# Editing a nanobody against an OmpH family protein

Target, an OmpH family outer membrane protein from Bacillota (possibly one domain): MLLLAGLLSISLPGEAKRNADVGYIDMEHLQQALPQFVEAQQFYREMETELRSFAQYKETEFRNMMARWEREKEQELKGKEGKEREEIEQKYVSKVEQEITRVEKEIEKKRQELLSRAYQRMDETRQWLEEIVEAVADEEGVSLVLEKGAVFYGGIDLTEKVLQAAEE

Starting nanobody: QVQLVESGGGLVQAGGSLRLSCAASGIIPGRFSMAWYRQDPGKQRALVARIVFASYEEYDDSVKGRFTISRDNAKNTVHLQMNSLKPEDTAVYYCNAHDLLTGEDYWGQGTQVTVSS

A model of the two together, with the target as the first chain:
């Protein structure tokens, strides 16, 4: 309100070069509209699906192994009693425990591999967009570009120009 | 024998949180996967979250990022941390144990979760 008295004699942010010095982009709109972000989101979902399929395969493999070990254990237990029986039972408990640990490590390794690929893809998409925003900012004479949510008032909306530049 | 007892349900306002607990007995870690299902009146039970082996977790898309399943094998307990609750989350929630070797499913009695607007 105090700036109204000096409207003709002072500049508000962006008014001296009103549409030239600071720009902004609507990242939510860009993420929804640009195929590159849609494709990166789809890639993330594909990685999740691959992880689920891998884990399901490991479940089936583990189930078959347990069934085999159960049959082997029953054969080893024939004619055994007391301490010998206890030792055989414990051997198979240990085999199951070791295999659970092995499967868990394999799934975690696969998860980290897939997450790394998904993050790399998203980072590549972000870097690509940054290059386009820089080019648009240079063309428009803008020295700083903010995300729309950080802007209370003023600035040049570069969102459409970025969309158009990305399509080229 | 496998026995499952749920607790932690109740009435909560939208945006609130609840933590469901399932005390399990008669299960062998690694052989049983554990899960939470929900049931709406007149419908089949639907998977909400599942945990296999020690820590592999699967979630229904509608609850990803809001709910977390966890398992404490030493205490034979499974939990469902439910955050950012919505009226649509209102249902009876059941603990499930699935025997990977036999394919059999075991169920608790269920616990009511009611989320008010």
């Amino acid at each position: 309100m105090l700036l109204l008295a000096g409207l003709l004699s002072i500049s508000l942010p962006g008014e001296a070069k009103r549409n030239a010095d600071v720009g902004y982009i609507d990242m939510e709109h860009l993420q929804q509209a640009l195929p590159q972000f849609v494709e990166a989101q789809q890639f993330y979902r594909e990685m999740e699906t691959e992880l689920r399929s891998f884990a399901q395969y490991k479940e089936t493999e583990f189930r078959n192994m347990m069934a085999r070990w159960e049959r082997e254990k029953e054969q080893e237990l024939k004619g055994k009693e007391g301490k010998e029986r206890e030792e055989i039972e414990q051997k198979y408990v240990s085999k199951v425990e070791q295999e659970i640990t092995r499967v868990e490590k394999e799934i975690e390794k696969k998860r980290q591999e897939l997450l790394s690929r998904a993050y790399q893809r998203m980072d590549e998409t972000r870097q690509w967009l940054e290059e386009i925003v820089e080019a648009v900012a240079d063309e428009e004479g803008v020295s700083l570009v903010l995300e729309k949510g950080a802007v209370f008032y003023g600035g040049i909306d570069l969102t459409e120009k970025v969309l158009q530049a990305a399509e080229e | 024998q496998v026995q499952l007892v749920e607790s932690g349900g109740g009435l909560v306002q939208a945006g609130g949180s609840l933590r469901l607990s399932c005390a399990a007995s008669g299960i062998i870690p690694g052989r049983f996967s554990m899960a939470w299902y929900r049931q709406d009146p007149g419908k089949q039970r639907a998977l909400v979250a599942r945990i296999v082996f020690a820590s592999y977790e699967e979630y229904d898309d509608s609850v990803k990022g809001r709910f977390t399943i966890s398992r404490d094998n030493a205490k034979n307990t499974v939990h469902l941390q439910m955050n950012s609750l919505k009226p649509e989350d209102t249902a009876v929630y059941y603990c499930n144990a699935h025997d990977l070797l036999t394919g059999e499913d075991y169920w608790g009695q269920g616990t009511q979760v009611t989320v008010s607007s």

The site was helical, mixing charged and nonpolar side chains. The binder's CDR2 lay against target Glu59, Phe62, Val103 and Ile107, with binder Arg50 forming a salt bridge to Glu59, while CDR3 met target Arg63, Met66 and Ala67.

All structures and outcomes here were computed, and none was tested experimentally. Numbering runs sequentially along each chain, without an antibody scheme. Edits always concern the binder, and each candidate was built on and compared with the current lead, initially the starting nanobody.

## Candidate 1: p.Ser55Arg + p.Leu100Tyr

Binder Ser55 (CDR2) and Leu100 (CDR3) made backbone hydrogen bonds to target Glu104 and Arg63, respectively. Taken together, the edits appeared to disfavor predicted binding. No reliable pose emerged, so contacts could not explain why.

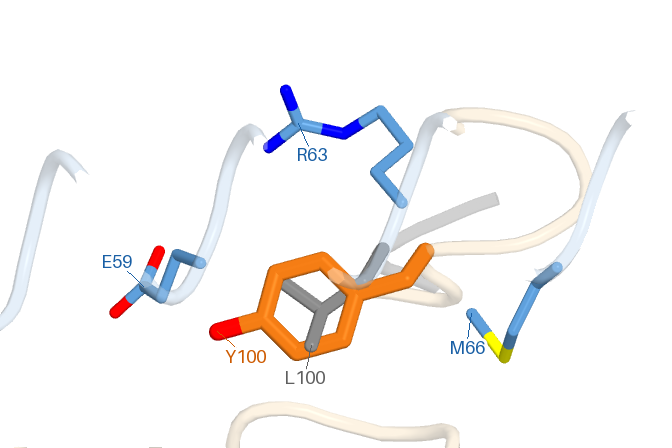
The p.Leu100Tyr edit beside target Glu59, Arg63 and Met66, with the old side chain gray, the new orange and target residues blue. Here and below, any dashes link polar atoms that lie close in one sampled model; only those that persist from model to model count as bonds in the text.

## Candidate 2: p.Ala54Ser + p.Tyr56Phe + p.Leu100Met + p.Leu101His

In CDR2, Ala54 made a backbone hydrogen bond to target Glu104, and Tyr56 rested on Leu51, Ala55 and Ile107. In CDR3, Leu100 bonded to target Arg63 and Leu101 covered Met66 and Ala67. Given these edits, the binder was expected to bind worse. Its placement was uncertain, leaving the cause unknown.

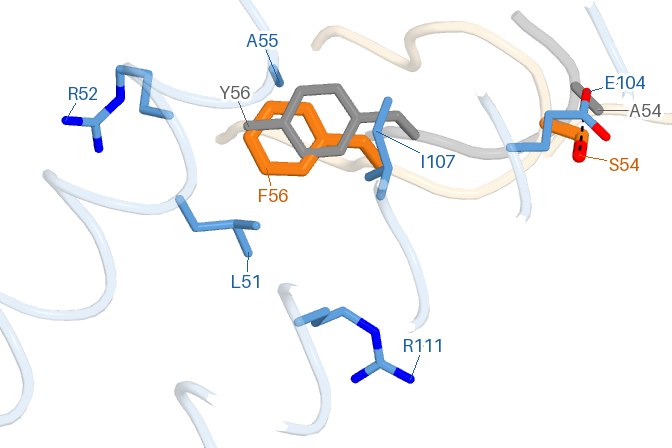
Edits p.Tyr56Phe + p.Ala54Ser near target Leu51, Glu104 and Ile107.

## Candidate 3: p.Pro29Ile + p.Val52Ile

Binder Pro29 (CDR1) grazed target Ile100, and Val52 (CDR2) leaned on Glu59. Predicted affinity afterward stood below that of the current lead. No dependable pose was found; losing proline's rigidity may have loosened CDR1.

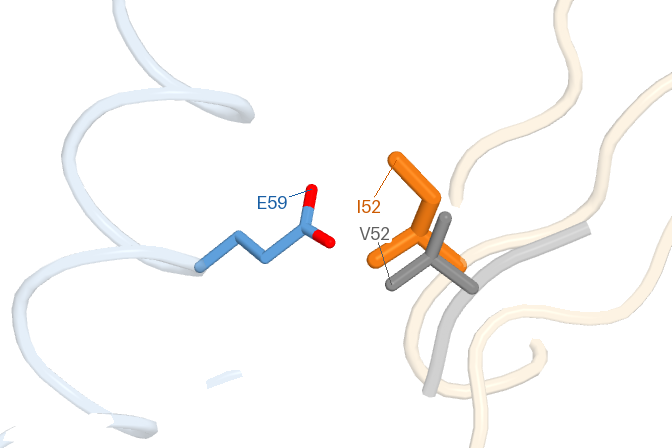
Edit p.Val52Ile beside target Glu59.

## Candidate 4: p.Leu100Tyr + p.Leu101Ala

In CDR3, Leu100 made its backbone bond to target Arg63, while Leu101 lay over Met66 and Ala67. The computed effect was favorable for binding, and this became the current lead.

Tyr100 hydrogen-bonded to target Glu59 and packed against Glu59, Phe62, Arg63 and Met66. Ala101 met target Glu70, which also gained a salt bridge from binder Arg31. Tyrosine plausibly suited this mixed surface by offering both a broad ring and a hydroxyl. Since it also appeared in candidate 1, its companion edit evidently mattered.

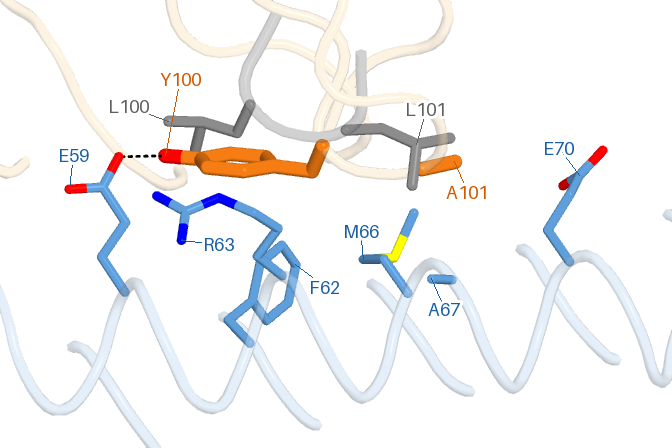
Edits p.Leu100Tyr + p.Leu101Ala among target Glu59, Phe62, Arg63, Met66 and Glu70.

## Candidate 5: p.Tyr56Met + p.His98Asn

Binder Tyr56 (CDR2) contacted target Ala55 and Ile107, with a backbone bond to Glu104; His98 (CDR3) only brushed Arg63. This variant seemed, in the model, to bind more strongly than the current lead, and replaced it.

Met56 reached target Leu51 as well as Ala55 and Ile107, Asn98 hydrogen-bonded to Arg63, and binder Ser55 gained a bond to Arg111. Flexible methionine may have fitted the nonpolar patch better, while asparagine's amide could accept a hydrogen bond from arginine. Their contributions could not be separated.

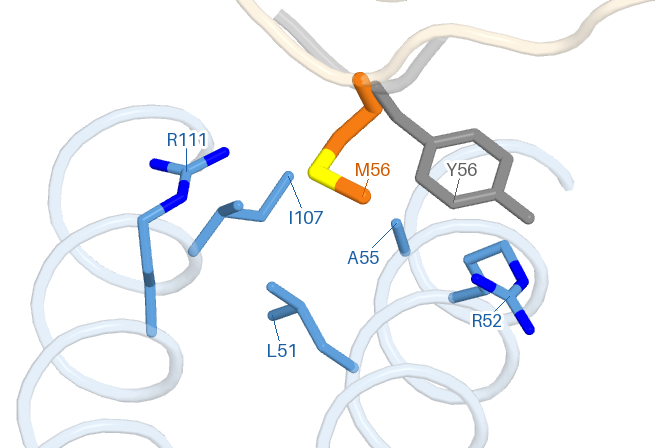
Edit p.Tyr56Met near target Leu51, Ala55 and Ile107.

## Candidate 6: p.Val52His + p.Phe53Ile + p.Ala101Val + p.Thr102Tyr

In CDR2, Val52 touched target Glu59, and Phe53 spanned Lys58, Glu59, Phe62, Val103 and Ile107. In CDR3, Ala101 met target Met66 and Glu70, while Thr102 had no stable partner. As a set, the edits appeared to disfavor predicted binding strongly. No trustworthy pose remained, though three enlarged side chains could have crowded the interface.

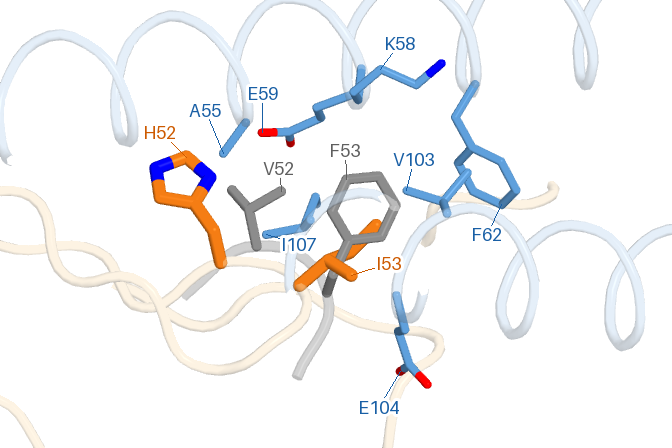
Edits p.Phe53Ile + p.Val52His near target Glu59, Phe62 and Ile107.

## Candidate 7: p.Phe53Leu + p.Asp99Asn

Binder Phe53 lay between the target helices bearing Phe62 and Ile107; Asp99 (CDR3) made no lasting contact. With these edits, the binder was expected to bind about the same, and the current lead stayed.

Leu53 kept only target Glu59 and Phe62, and Asn99 grazed Arg63. Binder Ala54 gained target Ile107, while Arg31 lost its salt bridge. The aromatic ring seemed dispensable, perhaps because Ala54 partly compensated.

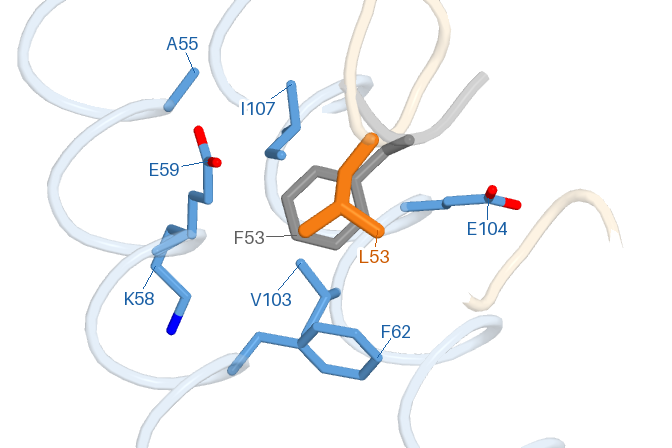
Edit p.Phe53Leu near target Glu59, Phe62 and Ile107.

## Candidate 8: p.Ser33Asp + p.Phe53Trp + p.Ala101Ser + p.Thr102Ser

Binder Ser33 (CDR1) skimmed target Glu59, Phe53 sat between the helices, Ala101 touched Met66 and Glu70, and Thr102 lacked a steady partner. Modelled affinity afterward stood far below that of the current lead. The pose was unresolved, but aspartate might have repelled target Glu59, and tryptophan might have been too bulky.

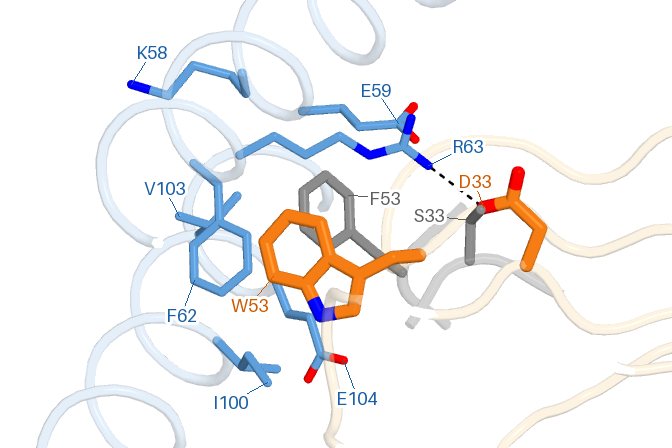
Edits p.Phe53Trp + p.Ser33Asp near target Glu59, Phe62 and Val103.

## Candidate 9: p.Arg31Trp + p.Tyr100Lys

Binder Arg31 (CDR1) paired with target Glu70, close to the like-charged Lys73. Tyr100 bonded to target Glu59 and covered Phe62, Arg63 and Met66. The predicted effect was highly unfavorable for binding, with no credible pose. Removing a salt bridge and a packing ring together probably hurt, and lysine could have repelled target Arg63.

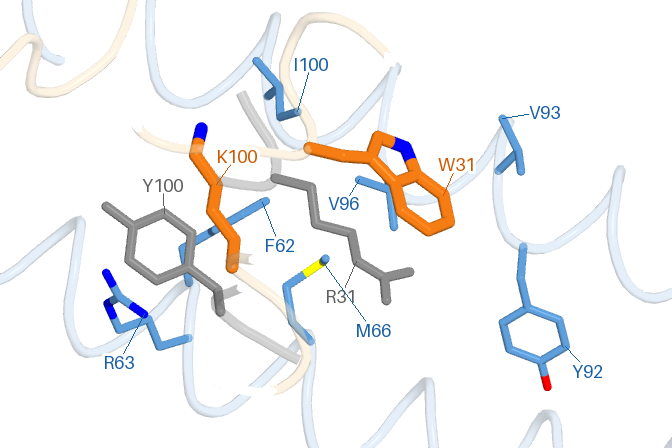
Edits p.Tyr100Lys + p.Arg31Trp near target Phe62, Arg63, Met66 and Val96.

## Candidate 10: p.Pro29Ser + p.Met56Val + p.Asn98Tyr + p.Tyr100Leu

Binder Pro29 grazed target Ile100, and Met56 covered Leu51, Ala55 and Ile107. Asn98 and Tyr100 hydrogen-bonded to target Arg63 and Glu59, respectively. This variant seemed, by prediction, to bind much less strongly than the current lead.

The pose shifted. Ser29 and Tyr98 had no stable contacts, Val56 kept only target Ala55, and Leu100 lay on Phe62 and Ile100. Binder Arg31 switched from target Glu70 to Glu97. Several anchors vanished together, which probably let the binder slide.

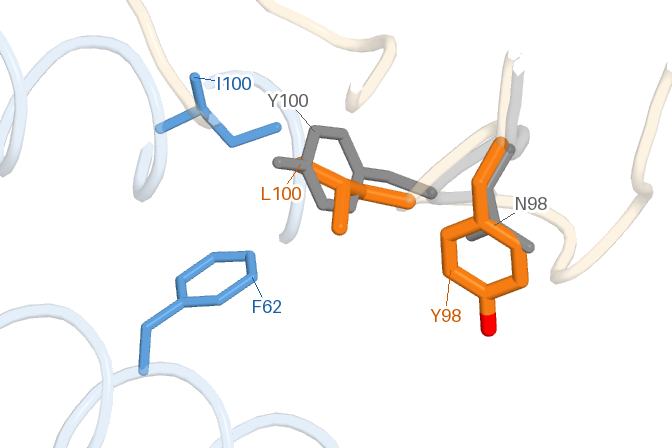
Edits p.Tyr100Leu + p.Asn98Tyr with target Phe62 and Ile100.

## Candidate 11: p.Ser33Gly + p.Val52Ile

Binder Ser33 lightly touched target Glu59, and Val52 rested against it. Taken together, the edits appeared neutral for computed binding, so the current lead was retained.

Gly33 made no steady contact, while Ile52 reached target Ala55, Gln56 and Glu59. However, binder Met56 lost target Ile107 and Ser55 lost its bond to Arg111, so gains and losses may have cancelled.

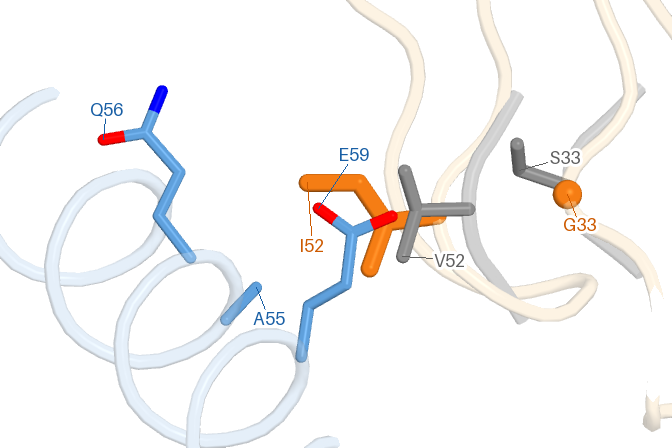
Edits p.Val52Ile + p.Ser33Gly near target Ala55, Gln56 and Glu59.

## Candidate 12: p.Gly30Leu + p.Val52Leu + p.Phe53Leu + p.Ala54Leu

Binder Gly30 (CDR1) brushed target Phe62 and Ile100. In CDR2, Val52 met target Glu59, Phe53 lay between the helices, and Ala54 grazed Glu104. Given four leucines, the binder was expected to bind far worse.

Leu30 packed against target Ile100, Leu54 against Glu104, and Leu53 against Lys58, Glu59, Phe62 and Ile107; Leu52 hardly reached Glu59. These contacts did not explain the drop. Since Leu53 was tolerated in candidate 7, bulk at the other positions seemed the likelier cause.

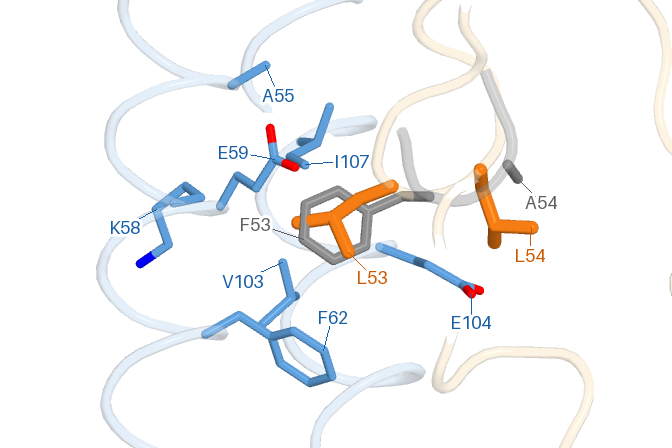
Edits p.Phe53Leu + p.Ala54Leu near target Phe62, Glu104 and Ile107.

## Candidate 13: p.Arg50Tyr + p.Ala101Gln

Binder Arg50 (CDR2) formed a salt bridge with target Glu59, despite nearby Arg63, and Ala101 touched Met66 and Glu70. Predicted affinity afterward stood far below that of the current lead. No convincing pose was obtained. Tyrosine could not replace the charge pairing, a plausible cause, although glutamine may also have fitted poorly.

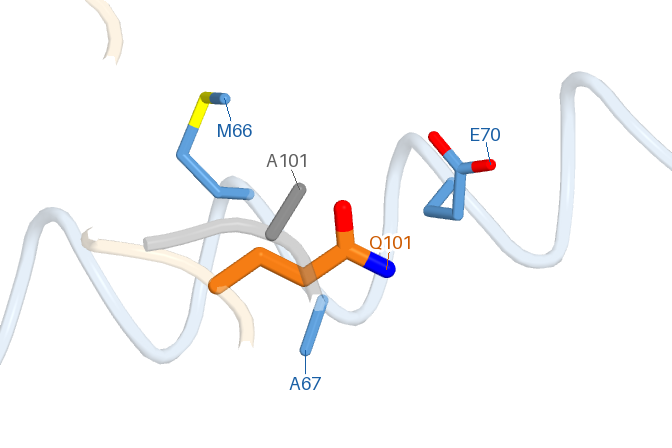
Edit p.Ala101Gln near target Met66, Ala67 and Glu70.

## Candidate 14: p.Val52Ala + p.Phe53Leu + p.Glu57Asp + p.Gly103Ser

Binder Val52 rested on target Glu59 and Phe53 lay between the helices, while Glu57 (CDR2) and Gly103 (CDR3) had no stable partners. The modelled effect was favorable for binding, making this the current lead.

Asp57 formed a salt bridge and a backbone hydrogen bond with target Arg52. Leu53 kept just target Phe62, while Ala52 and Ser103 grazed Glu59 and Arg63, respectively. Binder Ala54 gained target Ile107 and a backbone bond to Arg111. Smaller side chains may have let CDR2 settle, with the shorter acid better placed to pair with arginine.

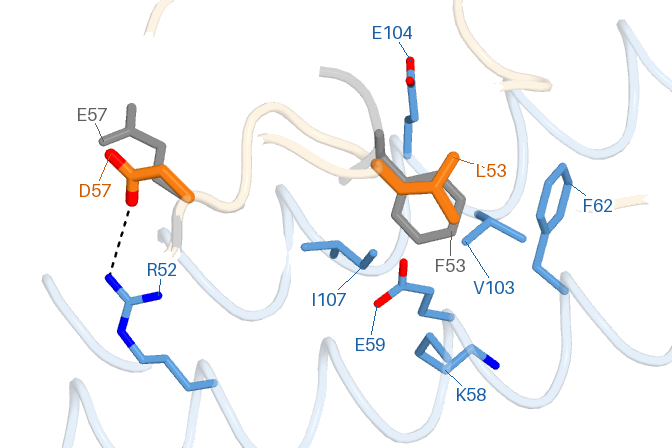
Edits p.Phe53Leu + p.Glu57Asp near target Arg52, Glu59 and Phe62.

## Candidate 15: p.Arg31Asn + p.Leu53Ile + p.Ser55Ile + p.Thr102Trp

Binder Arg31 paired with target Glu70, Leu53 touched Phe62, Ser55 skimmed Arg111, and Thr102 rested on Glu70. This variant seemed, in the model, to bind less strongly than the current lead.

Asn31 met target Met66, Ile53 added Glu59, Ile100 and Val103, Trp102 kept Glu70, and Ile55 found no steady partner. The Arg31 salt bridge and the backbone bonds from binder Ala54 and Asp57 disappeared, probably outweighing the extra packing.

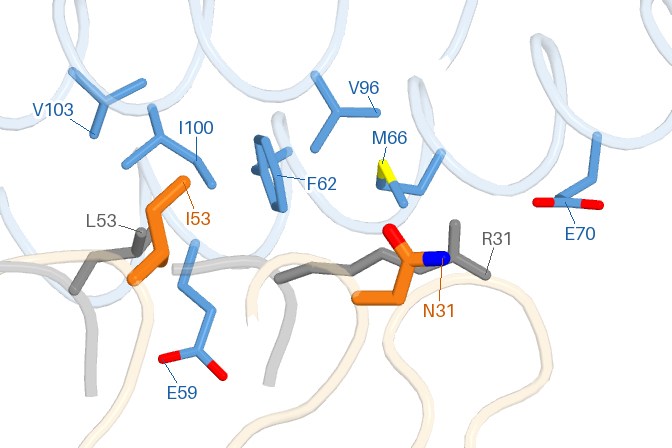
Edits p.Leu53Ile + p.Arg31Asn near target Phe62, Met66, Glu70 and Ile100.

## Candidate 16: p.Met56Tyr + p.Asp57Glu + p.Asp99Asn + p.Ala101Leu

Binder Met56 covered target Leu51, Arg52, Ala55 and Ile107, and Asp57 paired with Arg52. In CDR3, Asp99 brushed target Arg63 and Ala101 touched Met66. As a set, the edits appeared to disfavor predicted binding.

Asn99 made a backbone bond to target Arg63 and Leu101 added Glu70, but Tyr56 missed Ile107 and Glu57 had no stable contact. Binder Arg31 also lost its salt bridge. A loosened CDR2 was a plausible explanation.

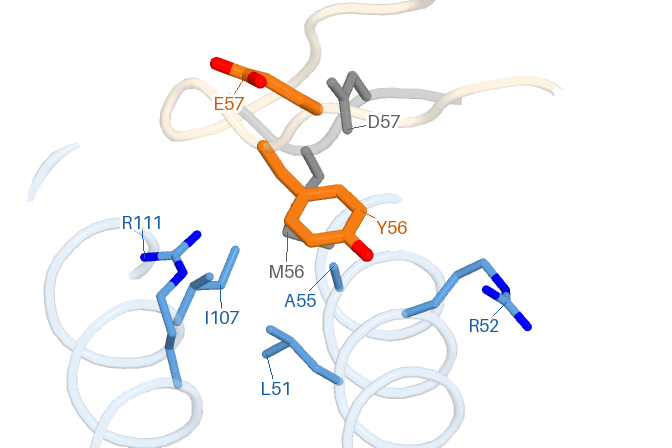
Edits p.Met56Tyr + p.Asp57Glu near target Leu51, Arg52 and Ile107.

## Candidate 17: p.Arg31Gly + p.Leu53Tyr

Binder Arg31 formed its salt bridge with target Glu70, and Leu53 leaned on Phe62. With these edits, the binder was expected to bind worse.

Gly31 only grazed target Met66 and Val96. Tyr53 bonded to the backbone of target Lys58 and packed widely, reaching Ile100 and Val103, yet binder Ala54 lost Ile107 and Arg111. The ring may have displaced its neighbor, compounding the loss of the salt bridge.

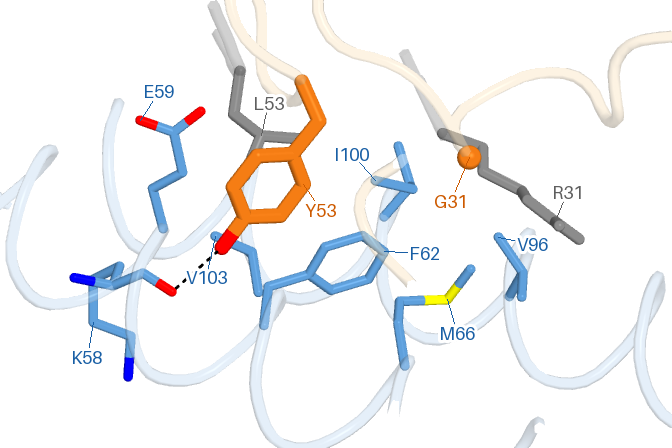
Edits p.Leu53Tyr + p.Arg31Gly near target Lys58, Phe62, Met66 and Val96.

## Candidate 18: p.Asp57Glu + p.Tyr100Leu

Binder Asp57 paired with target Arg52, while Tyr100 bonded to Glu59 and covered Phe62, Arg63 and Met66. Computed affinity afterward stood below that of the current lead.

Glu57 scarcely reached target Arg52, and Leu100 lost both Met66 and the hydrogen bond to Glu59. Binder Arg31 also parted from target Glu70. Each edit kept charge or hydrophobicity but lost a specific bond, suggesting that geometry mattered.

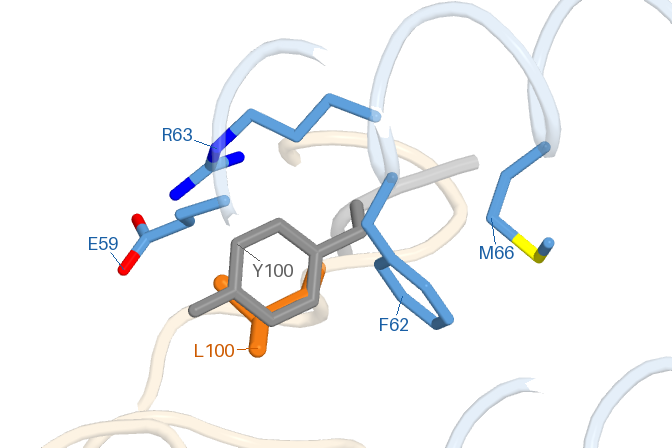
Edit p.Tyr100Leu among target Glu59, Phe62, Arg63 and Met66.

## What the target wants from a binder

Candidate 14, carrying forward the edits of candidates 4 and 5, was best overall. It was predicted to bind far better than the starting nanobody, with a moderately confident interface.

Final sequence: QVQLVESGGGLVQAGGSLRLSCAASGIIPGRFSMAWYRQDPGKQRALVARIALASMDEYDDSVKGRFTISRDNAKNTVHLQMNSLKPEDTAVYYCNANDYATSEDYWGQGTQVTVSS

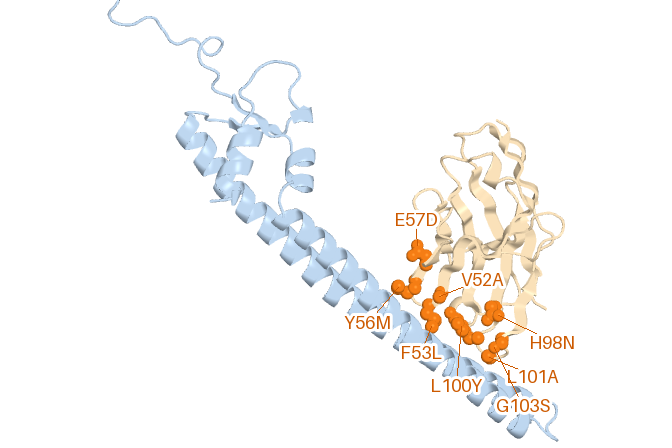
The final complex, target pale blue and binder pale orange, with side chains that differ from the start as orange spheres.

The predictions favored three charge pairs: binder Arg50 with target Glu59, binder Asp57 with target Arg52 and, less certainly, binder Arg31 with target Glu70. In CDR3, they favored Tyr100, bonding to target Glu59 while covering Phe62 and Met66, alongside a small Ala101 and an Asn98 amide facing target Arg63. In CDR2, they favored flexible, nonpolar Met56 on target Leu51, Ala55 and Ile107, with leucine sufficient at binder position 53 and alanines at 52 and 54.

They disfavored candidates that lengthened Asp57, replaced Tyr100, removed either arginine or loaded binder positions 52 to 55 with bulk. Because edits always came in groups, these preferences remain inferences, but broader packing repeatedly failed to make up for lost polar bonds.